Our starting design was an 84-residue helical minibinder, and it had no settled way of sitting on its target, a GGDEF domain-containing protein from Thomasclavelia ramosa. All the structures and binding effects we will look at were computed, and only experiments could confirm them.

The target sequence: MLKRADYDSLTGLYNRRKLTEEIKGYLKAQSEFGLAILDIDDFKKINDTYGHPIGDIILKEIGQILRDNLGEYLVGRLGGDEFVILIENVQIINIVIQKLELTCNQIAKIKIEEHPDIVVTCSCGLAVAPKDGETVAELYKAADSALYIAKSLGKNKLAKF

The starting binder: MSKEEKEKLARAIMLLILRRDGKGFDKEFKKEVFEAQKKGNINEEKLIKIVKIVFRYKRKKPELSKEDEEKLFKEVLKVVEEEN

Here is the predicted structure of the unmutated complex.
């Protein structure tokens, strides 16, 4: 089996298939772990205004920041503008929250040289298994609901379920 | 906020969360919740608390009866009424 079957070709992060496989493994092992969904604020507007090549540059930049800051975790891209971080050993949740917030702050500092007017921010929703969900669907729904609240309250922030 | 205003806000938040995948209808509720947040009448902590309450009801039943919706509304109202 080729390693490239596990990766998103644009960002080099894990793809949806690999992320789902790992989540199922954690749930089967009854591990305590975090699932964070990170979503680019107004990404469609960025693509509509500046074109998809600029959007792809932004996705690549975010992918690099996620690898650099969160590389001890499993990091992947679901497609479009959504990224997932699987956080094993979520014993000190405040440190996890701090790392995610710092990562979002670094994303907010992305500069696109050709378009210095572009402002890139992300919103993040965090949930913890098994407390917040015992199936893949339940856990995603919890994290996605926290993400929805973050976006509804002004974006560019993290909410924990 | 008056009692009537708290009840209106509680119902808007409940419906927003229950119907968040519904389109078109949630814009009015989003506006009401956003304005309440700006005034300090609701915050993120309370909104997450309400999401958890709604999820508890939905895990029991895929569709809520009118009685269950009224029970849910009363629980959501209690959260809205809490001191910040």
């Amino acid at each position: 089996m080729l390693k490239r079957a596990d990766y998103d070709s644009l960002t080099g992060l894990y793809n949806r298939r690999k992320l789902t496989e790992e989540i199922k493994g954690y749930l089967k092992a009854q591990s305590e772990f975090g699932l964070a969904i990170l979503d680019i604020d107004d990404f469609k507007k960025i693509n509509d205004t500046y074109g998809h090549p600029i959007g792809d540059i932004i996705l690549k930049e975010i992918g690099q920041i996620l690898r650099d800051n969160l590389g001890e975790y499993l990091v992947g891209r679901l497609g479009g503008d959504e990224f997932v971080i699987l956080i094993e050993n979520v014993q000190i949740i405040n440190i996890v929250i701090q790392k995610l917030e710092l990562t979002c702050n670094q994303i907010a500092k992305i500069k696109i040289e050709e378009h210095p007017d572009i402002v890139v921010t992300c919103s993040c929703g965090l949930a913890v298994a098994p407390k917040d969900g015992e199936t893949v669907a339940e856990l995603y729904k919890a994290a996605d609901s926290a993400l929805y609240i973050a976006k509804s309250l002004g974006k560019n922030k993290l909410a924990k379920f | 906020m008056s009692k009537e205003e708290k009840e209106k806000l509680a119902r808007a938040i409940m419906l927003l969360i229950l119907r968040r995948d519904g389109k078109g209808f949630d814009k009015e509720f989003k506006k009401e919740v956003f304005e309440a947040q700006k005034k300090g009448n609701i915050n993120e902590e309370k909104l997450i608390k309400i999401v958890k309450i709604v999820f508890r009801y939905k895990r029991k039943k895929p569709e809520l009866s009118k009685e269950d919706e009224e029970k849910l509304f009363k629980e959501v109202l209690k959260v809205v009424e809490e001191e910040n």

## Candidate 1: position 52

We began in the binder's third helix, with glycine in place of Lys52, a residue with no reliable target contacts. The edit probably left the binder holding the target less tightly. The placement stayed uncertain, so contacts could not tell us why, though glycine does tend to destabilize helices.

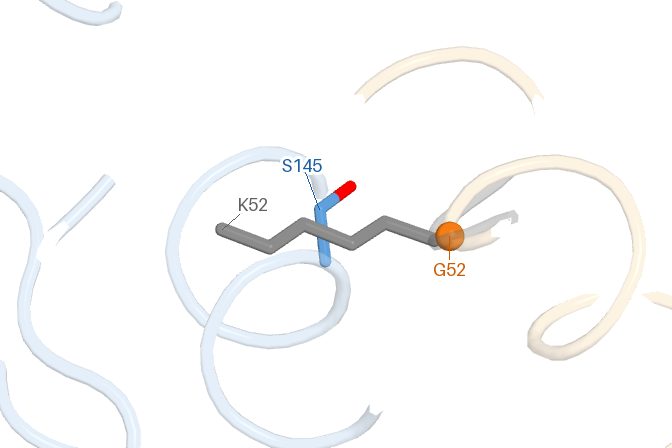
Glycine in place of Lys52 near target Ser145, with the old binder laid onto the new pose, the old side chain gray, the new residue orange and the target blue. Each close-up shows one of several predicted models, with close polar atoms joined by dashes; some don't hold up in repeat predictions, and the text doesn't count them.

## Candidate 2: position 47

In the same helix came glutamine in place of Leu47, whose partners were also unknown. A note on this edit: predicted binding went down. A greasy side chain had become polar, but with no dependable pose we could not trace the loss to a contact.

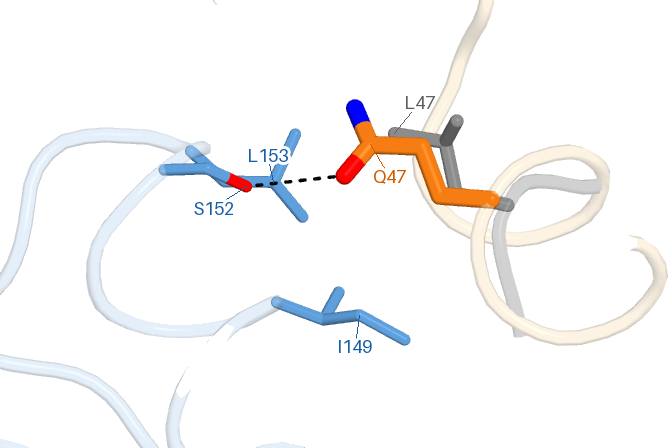
Glutamine in place of Leu47, with target Ile149, Ser152 and Leu153.

## Candidate 3: position 47

Next was tyrosine in place of that same Leu47. Introducing it lowered the binder's computed affinity for the target. The binder still did not settle, and we could only suspect that a large aromatic ring suited this position poorly.

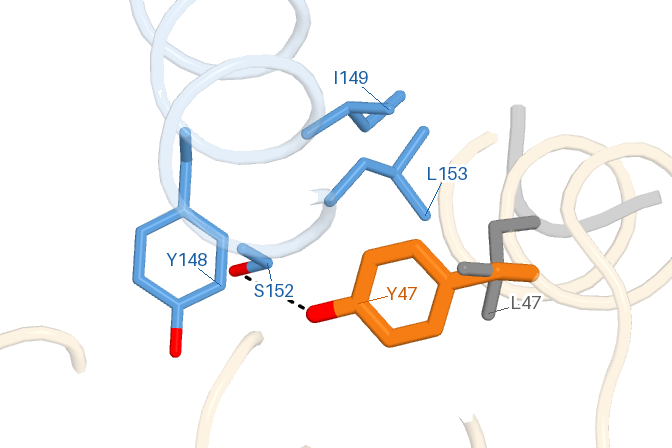
Tyrosine in place of Leu47, with target Tyr148, Ile149, Ser152 and Leu153.

## Candidate 4: position 44

Earlier in the third helix, we had aspartate in place of Glu44, which had no established partner. The edit was predicted to be unfavorable for binding. It shortened the side chain and kept the negative charge, and there was still no trustworthy interface to explain the result.

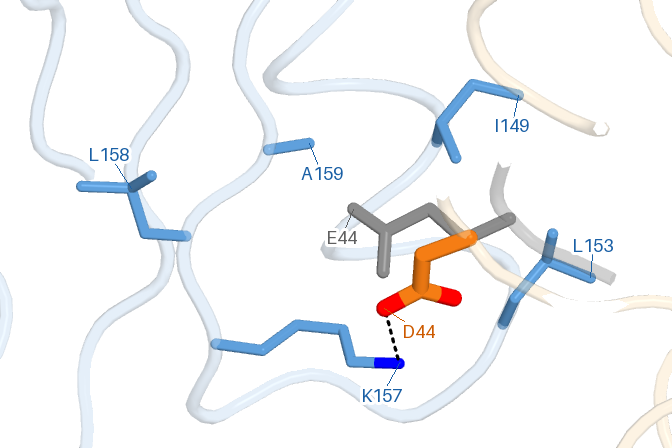
Aspartate in place of Glu44, with target Ile149, Leu153 and Lys157 through Ala159.

## Candidate 5: position 55

Then came asparagine in place of Phe55, another third-helix residue with no defined contacts. This variant was expected to bind the target worse. Giving up a broad hydrophobic ring may have mattered, but the position on the target remained too doubtful to say.

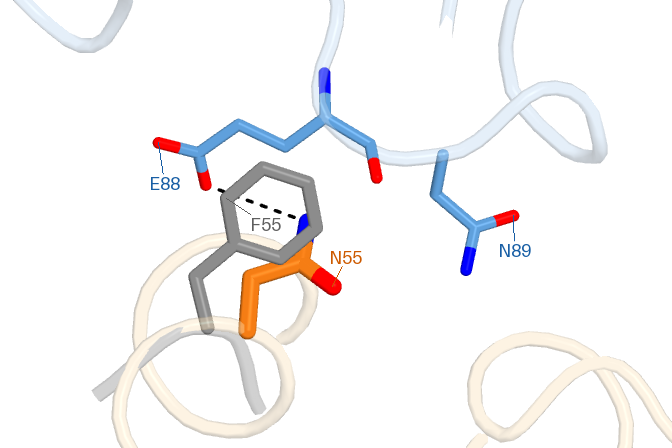
Asparagine in place of Phe55 near target Glu88 and Asn89, with the old binder laid onto the new pose.

## Candidate 6: positions 20, 36 and 37

This candidate combined histidine in place of Arg20, in a loop, with glycine in place of Ala36 and isoleucine in place of Gln37, both in the second helix. None of the old residues had known partners. Together, the edits probably loosened binding. No clear pose emerged, and no single edit could be blamed. The starting sequence remained our working design.

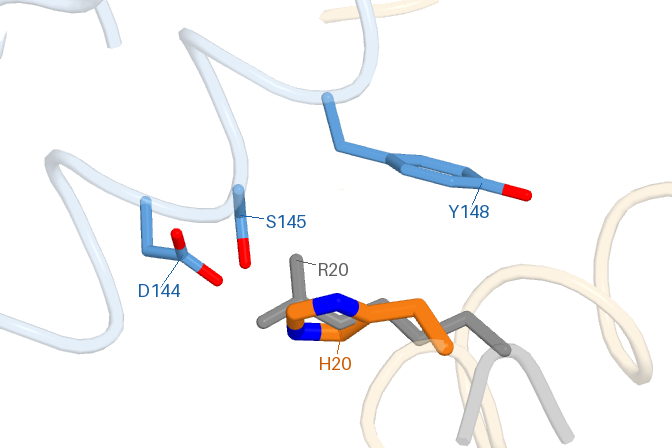
Histidine in place of Arg20, with target Asp144, Ser145 and Tyr148.

## Candidate 7: position 44

We returned to the third helix, with isoleucine in place of the unanchored Glu44. Here, predicted binding went up sharply. The binder now took a definite position, with Ile44 resting against target Leu153. Presumably that hydrophobic surface accepted an uncharged side chain more readily than either glutamate or aspartate. This became the working design.

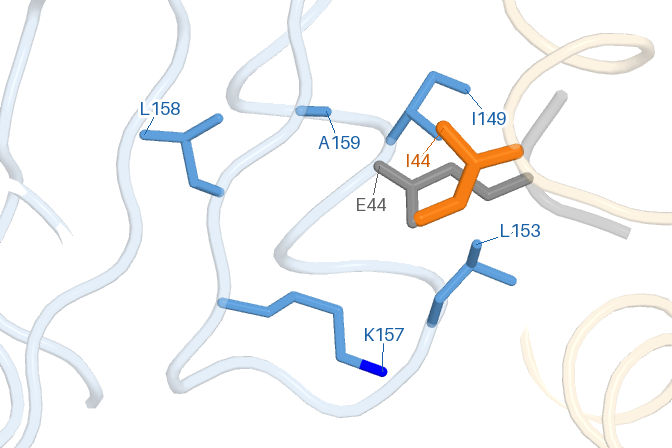
Isoleucine in place of Glu44, with target Ile149, Leu153 and Lys157 through Ala159.

## Candidate 8: position 47

Now we had isoleucine in place of Leu47, which in the working design lay against target Ile149 and Leu153. Introducing it raised the modelled affinity a great deal. Ile47 touched the same residues, so the contacts alone did not explain the gain. Its branch, closer to the backbone, may have fitted this greasy patch more snugly. A need for a compact hydrocarbon would also fit the earlier results with glutamine and tyrosine. The edit was carried forward.

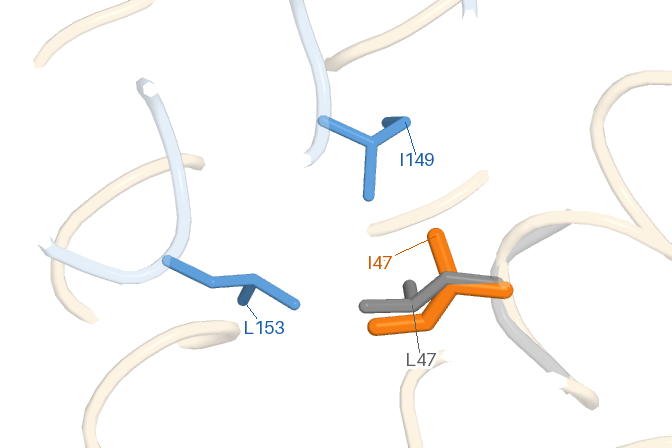
Isoleucine in place of Leu47, with target Ile149 and Leu153.

## Candidate 9: positions 22, 44 and 58

These edits came together: serine in place of Gly22, glutamine in place of Ile44, and glutamine in place of Lys58. Gly22, in a loop, and Lys58, in the third helix, had no lasting contacts, while Ile44 by now touched target Leu153 and Ala159. The combination was computed to be favorable for binding.

Gln44 kept those contacts and added a hydrogen bond to the backbone of target Leu158, in a strand. Ser22 stayed clear of the target, and Gln58 only grazed its Lys141. The new bond was a plausible cause, since glutamine offers a hydrogen-bond donor without glutamate's charge, but its share was not isolated. All three edits entered the working design.

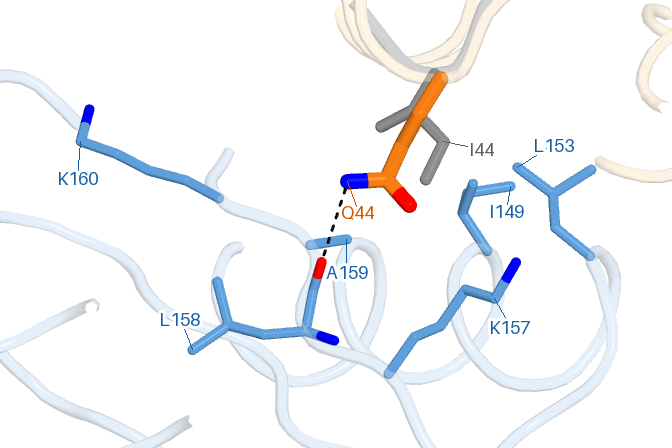
Glutamine in place of Ile44, with target Ile149, Leu153 and Lys157 through Lys160.

## Candidate 10: positions 20, 30 and 69

Here we had histidine in place of Arg20, glutamate in place of Lys30, and lysine in place of Glu69. Arg20 formed a salt bridge with target Asp144 and leaned on Tyr148. Lys30, in the second helix, touched target Ser152, and Glu69, in the fourth, had no regular partner. The variant was predicted to bind much worse.

His20 still met Tyr148 but offered Asp144 only a hydrogen bond. Glu30 kept the Ser152 contact and added a hydrogen bond there, while Lys69 stayed off the interface. The binder's Leu16 also lost its backbone hydrogen bond to Tyr148. The missing salt bridge was one suspect among several changes, and the candidate was set aside.

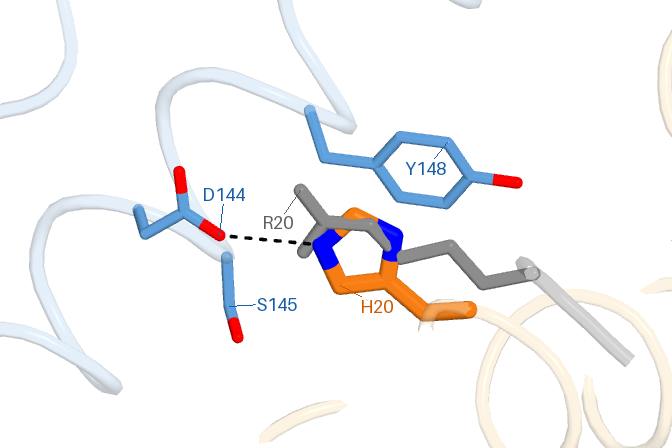
Histidine in place of Arg20, with target Asp144, Ser145 and Tyr148.

## Candidate 11: position 51

The next edit was glycine in place of Val51, which sat in the third helix against target Ile149. It probably left the binder gripping the target far less tightly. The pose itself became uncertain. Glycine likely both opened a gap in the hydrophobic packing and loosened the helix, and Val51 stayed.

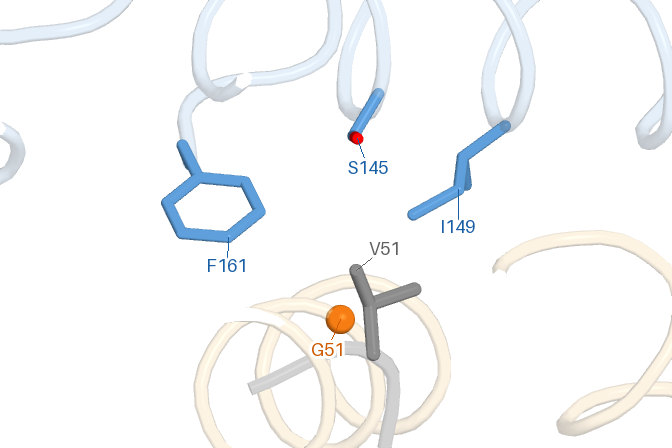
Glycine in place of Val51, with target Ser145, Ile149 and Phe161.

## Candidate 12: position 44

Then we had tyrosine in place of Gln44, the residue that touched target Leu153 and Ala159 and bonded to the Leu158 backbone. With this edit, computed binding went down steeply. Tyr44 kept the packing but lost the hydrogen bond. Isoleucine had managed without that bond, so the ring's bulk may have been an added problem. We kept Gln44.

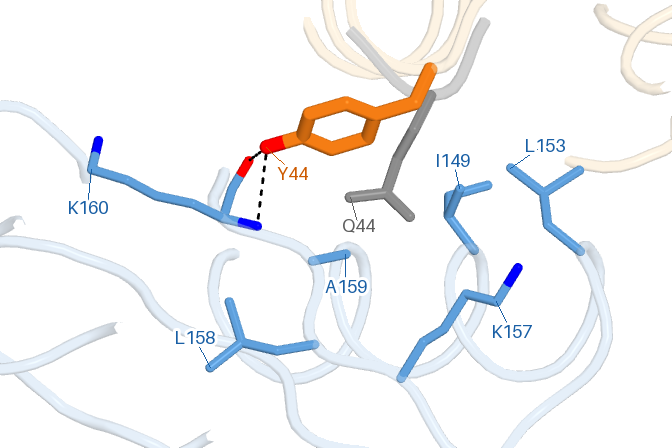
Tyrosine in place of Gln44, with target Ile149, Leu153 and Lys157 through Lys160.

## Candidate 13: position 20

Histidine in place of Arg20 now came alone, again replacing the partner of target Asp144 and Tyr148. Introducing it greatly lowered the expected affinity. His20 still lay on Tyr148 but no longer engaged Asp144. Histidine is shorter than arginine and mostly neutral, so losing the salt bridge was the likely cause. This edit sufficed for a large predicted loss, and Arg20 was retained.

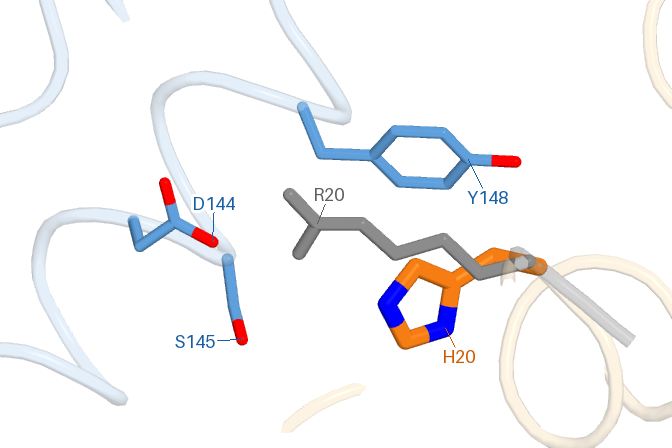
Histidine in place of Arg20, with target Asp144, Ser145 and Tyr148.

## Candidate 14: position 59

Farther along the third helix came lysine in place of Arg59, which had no persistent target contact. The edit was predicted to be about neutral for binding. Lys59 did form a salt bridge with target Glu138, but an exposed ion pair may barely repay the cost of displacing water. The working design kept Arg59.

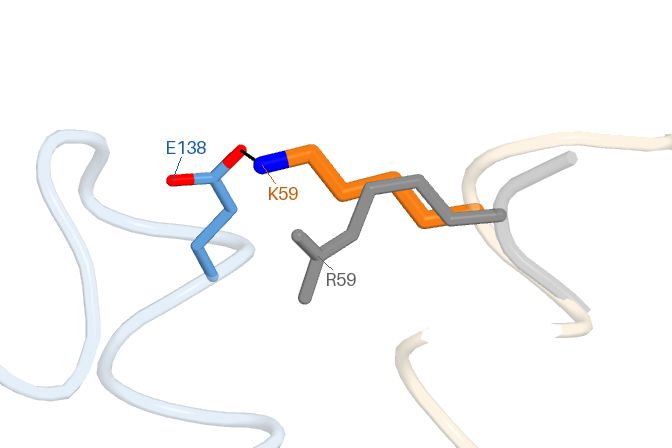
Lysine in place of Arg59, with target Glu138.

## Candidate 15: positions 20, 44 and 51

This candidate carried serine in place of Arg20, alanine in place of Gln44, and isoleucine in place of Val51. The old residues reached, respectively, target Asp144 and Tyr148; Leu153, Leu158 and Ala159; and Ile149. The variant bound far worse in the prediction, and no reliable pose survived. Serine could not supply the salt bridge, nor alanine the side-chain hydrogen bond, but the effects could not be separated from that of Ile51. None was kept.

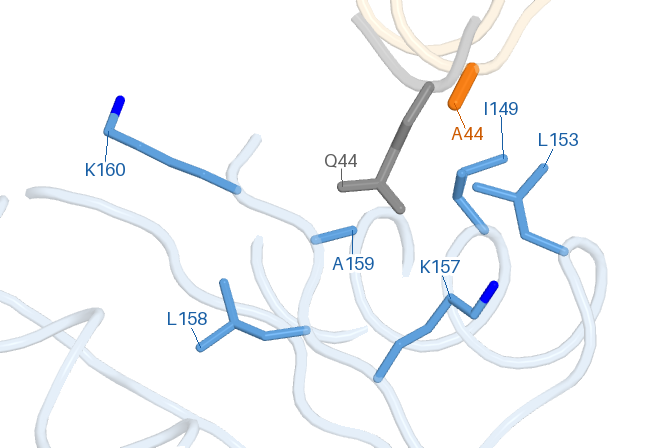
Alanine in place of Gln44, with target Ile149, Leu153 and Lys157 through Lys160.

## The final design and its target

The best design overall was candidate 9, with serine in place of Gly22, glutamine in place of Glu44, isoleucine in place of Leu47 and glutamine in place of Lys58. It was predicted to bind far better than the start, through a confidently modelled interface.

Its sequence: MSKEEKEKLARAIMLLILRRDSKGFDKEFKKEVFEAQKKGNINQEKIIKIVKIVFRYQRKKPELSKEDEEKLFKEVLKVVEEEN

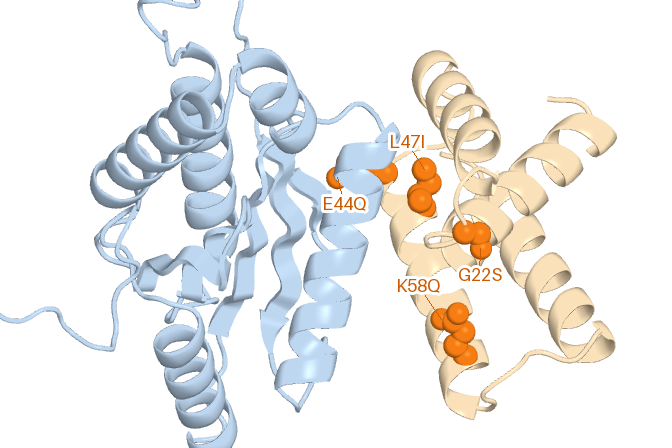
The final complex, with the target pale blue, the binder pale orange and the side chains that differ from the start as orange spheres.

So what did this target want? The predictions favored a hydrophobic face on the binder's third helix, with isoleucine at 47 against target Ile149 and Leu153, and valine at 51 against Ile149. Alongside them, Ile48, Lys52 and Phe55 reached target Phe161, while the binder's Phe34 and Gln37 covered Leu153 and its Lys30 met Ser152, though none of these was tested alone in the settled pose.

Around that core, the predictions favored a long, positive arginine at 20 for target Asp144 and Tyr148, with the binder's Leu16 also holding Tyr148. At 44 they favored an uncharged, medium-sized side chain, either isoleucine or a glutamine able to reach the target's Leu158 backbone. They argued against acids or tyrosine at 44, glutamine or tyrosine at 47, glycine at 51 or 52, asparagine at 55 and histidine at 20, and they gave no clear reward for an extra salt bridge at the edge.